User: The target is an SRPBCC domain-containing protein from an unclassified Amycolatopsis, and the binder is a 73-residue minibinder.

Target sequence: MPYPEAEVWDFLVSRDGVAIWLGPGVELPREPGAEYETENGTVGEIRSFVAGDRVRLTWRPQDWDHDSTVQVRLSGSGAKTTLRFHQEWLSGAEEREEQRAYWQDVTDRVVAALAER

Starting binder: NKAKEEFEKLAEKAKEESIKEFEEILEEYGGKIKDGSIMIFFFIYDLKTKYYAIYEIKLENGKPVLRLLKKKN

Co-folded model of the target and the binder:
């Protein structure tokens, strides 16, 4: 199979995959409590990391005055994969709609990257 | 056809699981989550057929509401 679940996970946590959903210029830390900062100023802290399953972290872009919590979770059976992006502690409906557009773009880019492999 | 039926069946299961996860998050926060402060965005992807579907779950009037955003099959 061209994209087993393990290959999808390896892409998502690779530098190229992380550049799509988290931000550019960063290597995703694996240790809870490790901090990160992307080239475009997004900062946060790893809260949990379960290889092949999920990563949970705080996420605050440069121009926000508050943290959010993001979880990326992968599940599936055989050739079928479900990818979930959770985001919590958004400031309100306007910010949630902006983040919906963000995750739509992320998803389109991940699907395109998986289709090329 | 069978591949499309199988995809729809898995999509229904993924929707049920995602709503359950959303409800667990709401319980964990003890009702402190407001309608505009949380979302789940998820997609189901069939690696062989390239079928996929994209959904969102958001909170409306204190209840999870699921919406299909995009589908290819």
């Amino acid at each position: 199979m061209p994209y087993p679940e393990a290959e999808v996970w390896d892409f998502l946590v690779s530098r190229d995959g992380v550049a799509i959903w988290l931000g550019p210029g960063v290597e995703l830390p694996r240790e809870p409590g490790a901090e990160y900062e992307t080239e475009n100023g997004t900062v946060g802290e790893i809260r949990s990391f379960v290889a092949g399953d999920r990563v949970r972290l705080t996420w605050r872009p440069q121009d926000w005055d508050h943290d959010s919590t993001v979880q990326v979770r992968l599940s599936g059976s055989g050739a079928k994969t479900t990818l979930r992006f959770h985001q919590e502690w958004l400031s309100g409906a306007e910010e949630r709609e902006e983040q919906r557009a963000y995750w739509q773009d992320v998803t389109d880019r991940v699907v395109a990257a998986l289709a090329e492999r | 056809n069978k591949a499309k039926e199988e995809f729809e069946k898995l999509a229904e299961k993924a929707k049920e699981e995602s709503i359950k996860e959303f409800e667990e998050i709401l319980e964990e926060y003890g009702g402190k989550i407001k309608d505009g402060s949380i979302m789940i965005f998820f997609f189901i992807y069939d690696l062989k057929t390239k079928y996929y579907a994209i959904y969102e779950i958001k909170l409306e009037n204190g209840k999870p509401v699921l919406r299909l955003l995009k589908k290819k099959n």

What is the site like?

Expert: It is an exposed strand edge beside a helix. The binder's first strand pairs with target T81 to Q87, its first helix covers the neighboring sheet, and its own sheet faces the target helix around R96 to V111. All structures and binding outcomes here are computed, not measured.

User: How does E21K + E56K stack up against the start, our working design?

Expert: Behind it, in predicted binding. Binder E21, on the first helix, forms salt bridges with target R73 and R84; lysine loses them and puts a positive charge near R73. Binder position 56 also withdraws from target R100. Repulsion is plausible for either substitution.

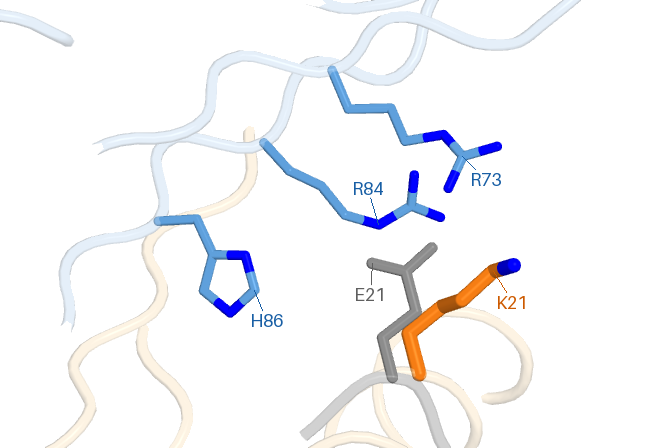
E21K near target R73, R84 and H86, with the old side chain gray, the new one orange and target residues blue. The close-ups each come from a single predicted structure, whose polar contacts are dashed; some don't hold up in repeat predictions, and the text doesn't count them.

User: What happens to affinity with L10Q + A14Y?

Expert: Predicted affinity holds steady. On the binder helix, Q10 gives up leucine's contact with target K80, while Y14 settles against target T82. The loss and gain may cancel.

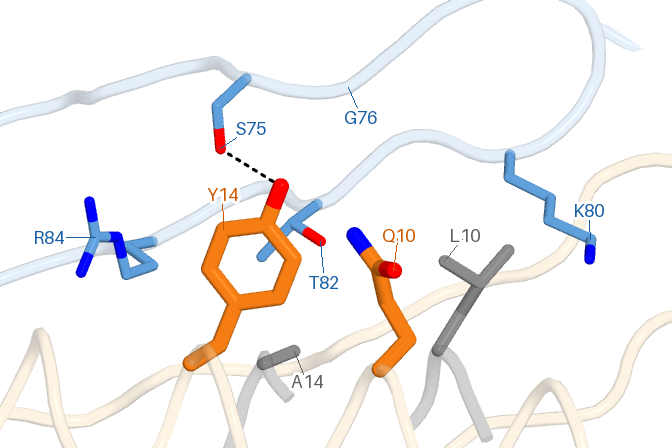
L10Q + A14Y near target K80, T82 and R84.

User: Were the binder to carry S18Q + D46E, how would it fare?

Expert: Far worse, by prediction. Binder helix position 18 loses its hydrogen bond to target R84, and strand position 46 loses its salt bridge to target K80 despite staying acidic. The binder shifts, and its F41 unpairs from target F85. The longer side chains may fit poorly.

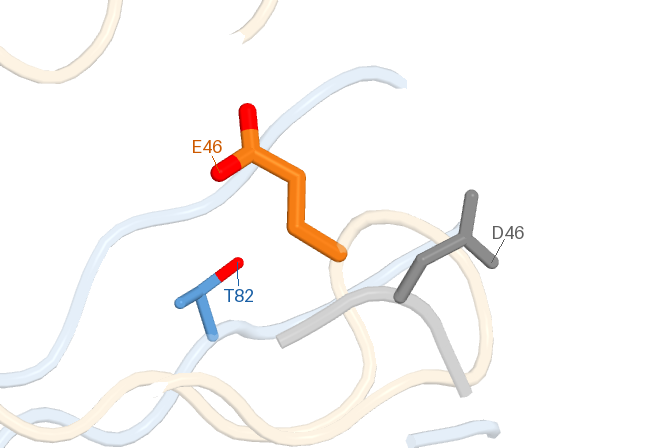
D46E near target T82, with the old binder laid onto the new pose.

User: Should F41E + L69Y go into the working design?

Expert: No; it is predicted to undermine binding. Binder F41, in mid-strand, lies against target R100, W103, Q104 and T107. Glutamate bridges to R100, which binder Y69 also touches, but the pose moves and backbone pairing with target F85 disappears. A salt bridge seems a poor exchange for that aromatic packing.

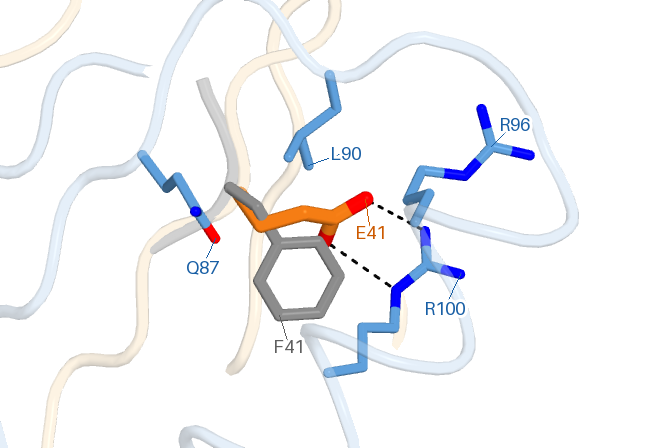
F41E near target R96 and R100, with the old binder laid onto the new pose.

User: Does D46N change how effectively the binder binds?

Expert: No; it is modelled as equally effective. The similarly sized, neutral asparagine drops the salt bridge to target K80, suggesting that this charge pair is dispensable.

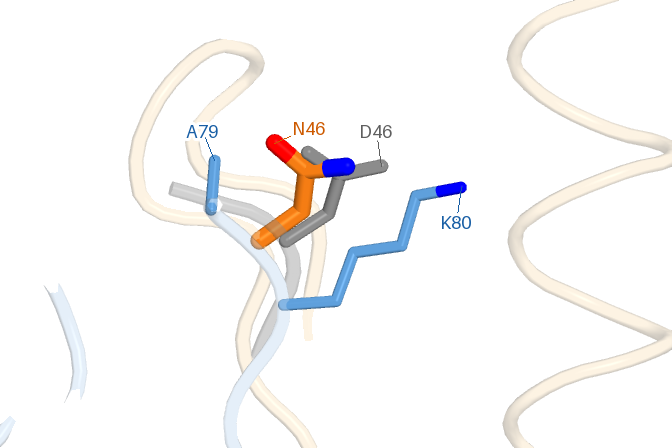
D46N beside target A79 and K80.

User: How does I44S + D46W compare with the working design?

Expert: It falls behind in predicted binding. Binder position 44 only grazes the target either way, while W46 rests on target A79 and K80 without a salt bridge. The pose changes, and binder E21 leaves target H86. Added bulk or serine's weaker strand preference could be responsible.

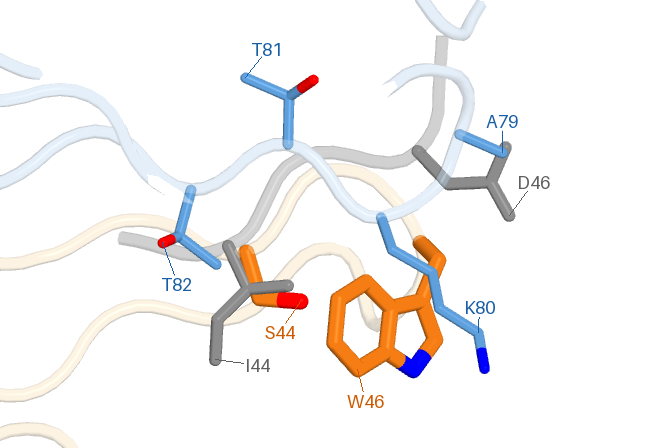
I44S + D46W along target A79 to T82.

User: What does S37H + M39N do to affinity?

Expert: Computed affinity stays about level. Binder loop residue H37 adds a hydrogen bond to target L90's backbone. On the binder strand, N39 gives up packing against target Q99, R100 and W103 but bonds to R96's backbone. The polar gains may offset the lost packing.

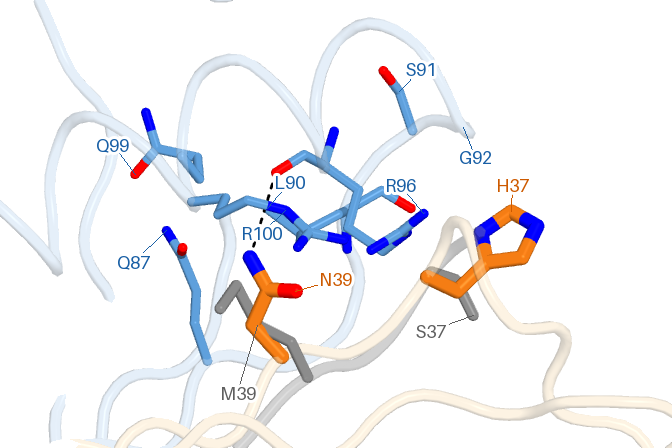
S37H + M39N near target L90, S91, R96 and R100.

User: How would a binder carrying Y45S + E56N fare?

Expert: On par with the working design, by prediction. Binder S45 loses the backbone bond to target T81, and N56 leaves target R100. New contacts elsewhere, including binder S18 with target H86, may compensate.

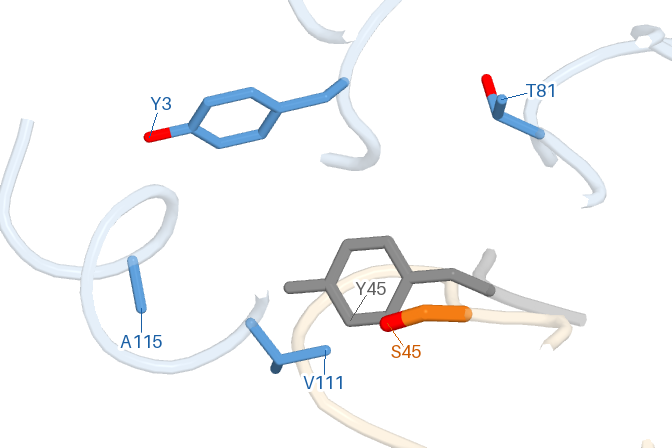
Y45S near target T81, V111 and A115.

User: Should I44L + L47S be included?

Expert: It is optional; predicted binding seems unaffected, so the start remains the working design. Binder position 44 stays peripheral. In the loop, S47 loses leucine's packing against target P4 and A79 but keeps the backbone pairing with A79 and adds a side-chain hydrogen bond there, perhaps an even trade.

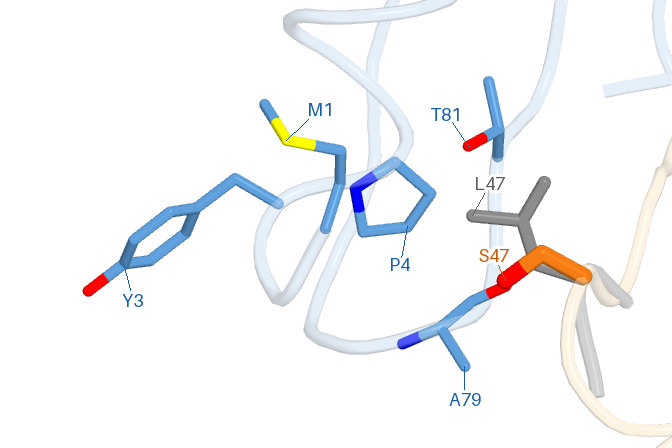
L47S near target P4 and A79.

User: Does S37N + Y45M make the binder more or less effective?

Expert: More effective, in the prediction, and this becomes the working design. Binder N37 keeps its backbone pairing and adds a hydrogen bond to target L90's backbone. Flexible, nonpolar M45 lies against target V111 and L114. Either end of the strand could supply the gain.

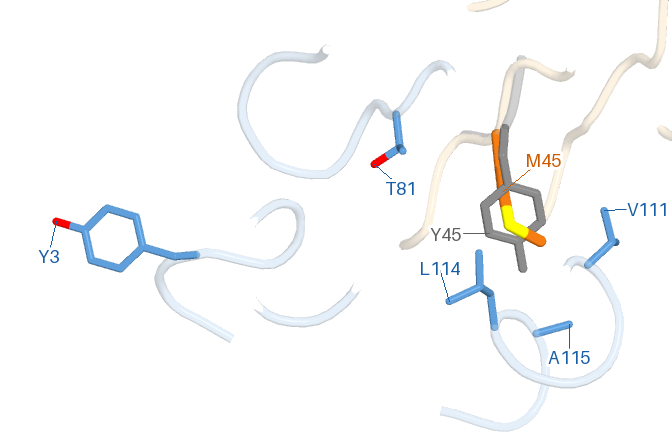
Y45M near target T81, V111 and L114.

User: How does M39A stack up?

Expert: Behind the working design in computed binding. Alanine preserves backbone pairing with target Q87 and contact with R96, but cannot reach Q99 or R100. This lone substitution suggests that reaching the target helix matters.

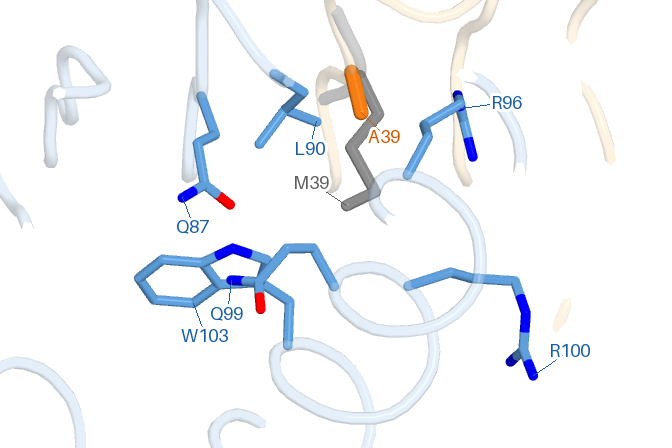
M39A near target Q87, R96, Q99 and R100.

User: What happens to affinity with D46Y + K48L?

Expert: Predicted affinity falls sharply. Binder D46 pairs with target K80, and loop residue K48 touches target A79. The variant cannot be placed reliably on the target, so no new contacts explain the drop.

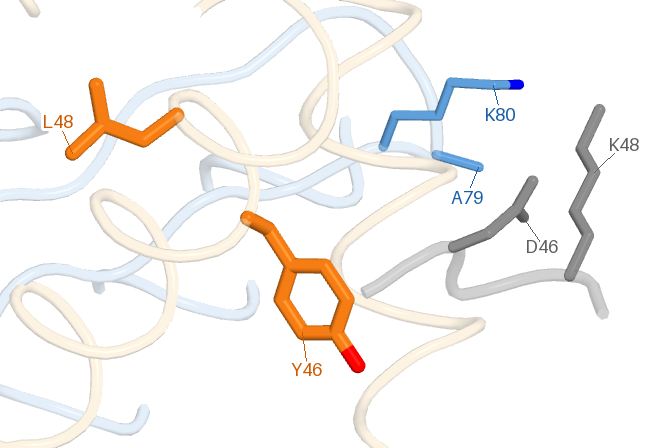
D46Y + K48L near target A79 and K80, with the variant laid onto the earlier design's pose.

User: Were the binder to carry L10Y, how would it do?

Expert: It is predicted to bind better, and Y10 is carried forward. Leucine touches only target K80. Tyrosine reaches from the binder helix across target S77, K80 and T81 and hydrogen-bonds to T82's side chain and backbone. A broad ring with a polar tip appears to suit this polar patch.

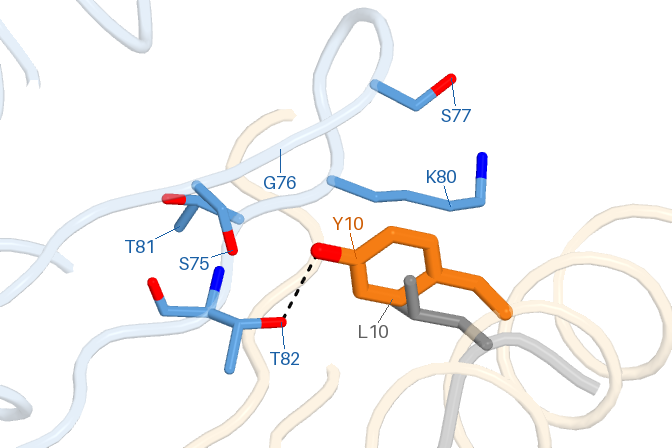
L10Y near target S77, K80, T81 and T82.

User: Should E21K + D46V go in?

Expert: No; it severely undermines modelled binding. Binder K21 trades salt bridges to target R73 and R84 for a like charge beside R73, while V46 touches target K80 without pairing charges. Since D46N is tolerated, the charge reversal is the likelier culprit, though valine's shape may contribute.

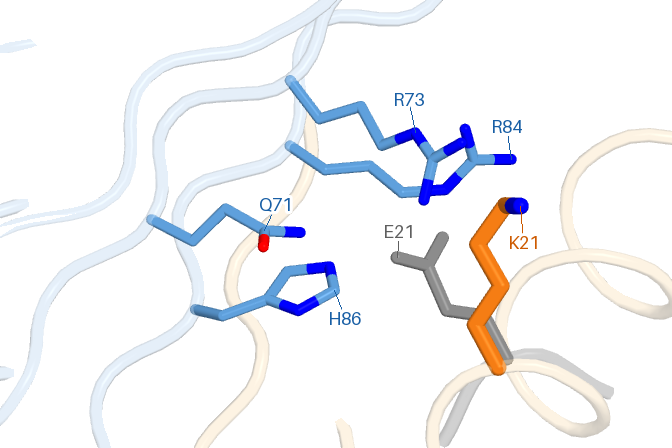
E21K near target Q71, R73, R84 and H86.

User: Does D46Y + K48V alter the binder's effectiveness?

Expert: Yes; it is predicted to be far less effective. The side chains that meet target K80 and A79 are replaced, and no trustworthy arrangement emerges to explain why. As with D46Y + K48L, making this charged turn hydrophobic may be the problem.

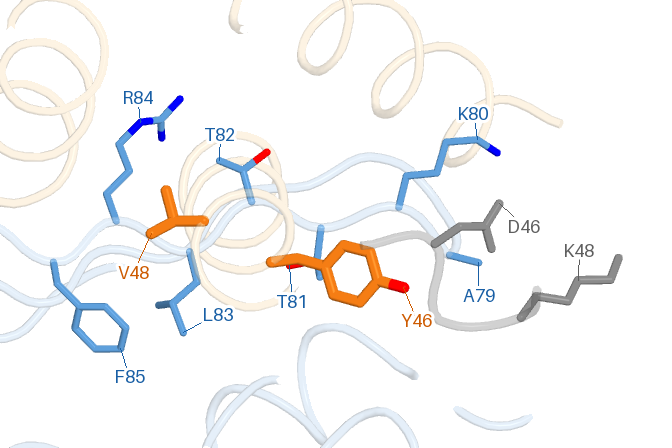
D46Y + K48V along target A79 to F85, with the variant laid onto the earlier design's pose.

User: Where does M39L stand against the working design?

Expert: Roughly level in predicted binding, so M39 stays. Leucine keeps the backbone bond to target Q87 and the packing against R96, R100 and W103, and also touches Q99. It apparently supplies the reach that alanine lacks.

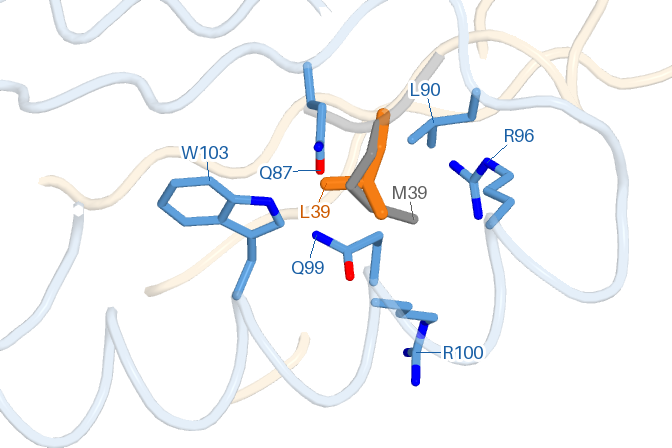
M39L near target R96, Q99, R100 and W103.

User: How does affinity respond to Y10L + N37S?

Expert: It drops steeply in the prediction. Restoring these starting residues removes binder Y10's hydrogen bonds to target T82 and binder N37's side-chain bond to target L90. That agrees with the L10Y round, although N37's own share is not isolated.

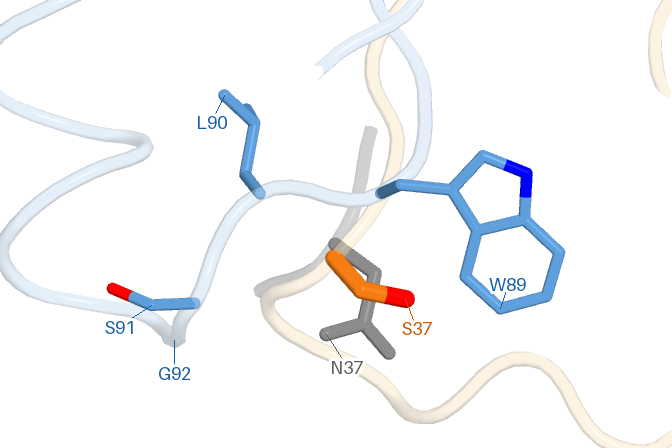
N37S beside target W89, L90, S91 and G92.

User: How would the binder fare with F43I + M45Y?

Expert: Better, by prediction, and both join the working design. Binder I43 stays against target L83, T107, V110 and V111, exchanging L114 for F85. Binder Y45 covers target L114 and hydrogen-bonds to A115's backbone. A smaller, strand-favoring isoleucine may leave room for tyrosine, but neither substitution is tried alone.

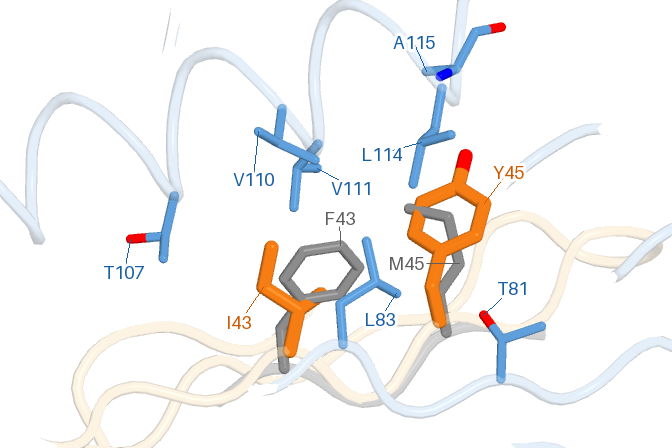
F43I + M45Y near target L83, V110, V111, L114 and A115.

User: Should E21Y + D46Y be adopted?

Expert: No; it is expected to weaken binding. Binder Y21 rests against target R84, and Y46 against target A79 and K80, but both positions lose their salt bridges. Aromatic contact seems an inadequate replacement on this basic surface.

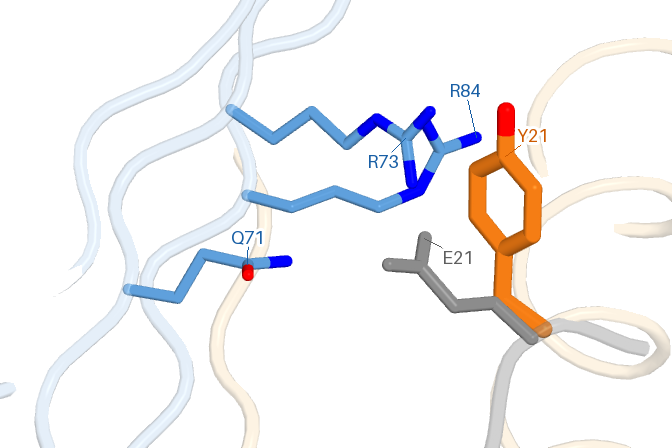
E21Y near target Q71, R73 and R84.

User: Which design is best overall?

Expert: The one carrying L10Y + S37N + F43I relative to the start, with position 45 back at tyrosine. Its predicted binding is far better than the start's, and its interface is modelled with confidence.

Final sequence: NKAKEEFEKYAEKAKEESIKEFEEILEEYGGKIKDGNIMIFFIIYDLKTKYYAIYEIKLENGKPVLRLLKKKN

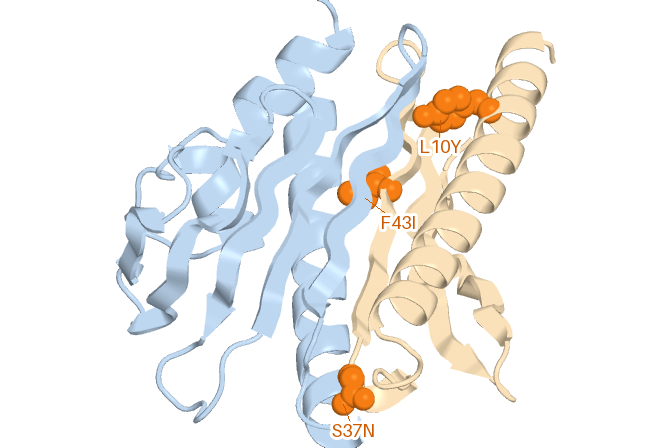
The whole final complex, with the target pale blue, the binder pale orange and side chains that differ from the start as orange spheres.

User: What does this target want from a binder?

Expert: The predictions favor a strand that pairs with the target's edge through binder positions 39, 41, 43 and 45 and turns largely nonpolar side chains toward the target helix. That means methionine or leucine at 39, phenylalanine at 41, and isoleucine at 43 together with tyrosine at 45. Asparagine at 39 is tolerated alongside H37.

Around that strand, they favor tyrosine at binder position 10 for the patch at target T82, the clearest individual gain. They also favor glutamate at 21 facing target R73 and R84, and a hydrogen-bonding side chain such as asparagine at 37 reaching target L90, though that evidence comes from paired substitutions. Binder position 46 does best small and polar, as aspartate or asparagine.

They disfavor alanine at 39 and, with the same caution about pairs, lysine or tyrosine at 21, glutamate at 41, and larger or hydrophobic residues at 46, especially when binder K48 also turns hydrophobic.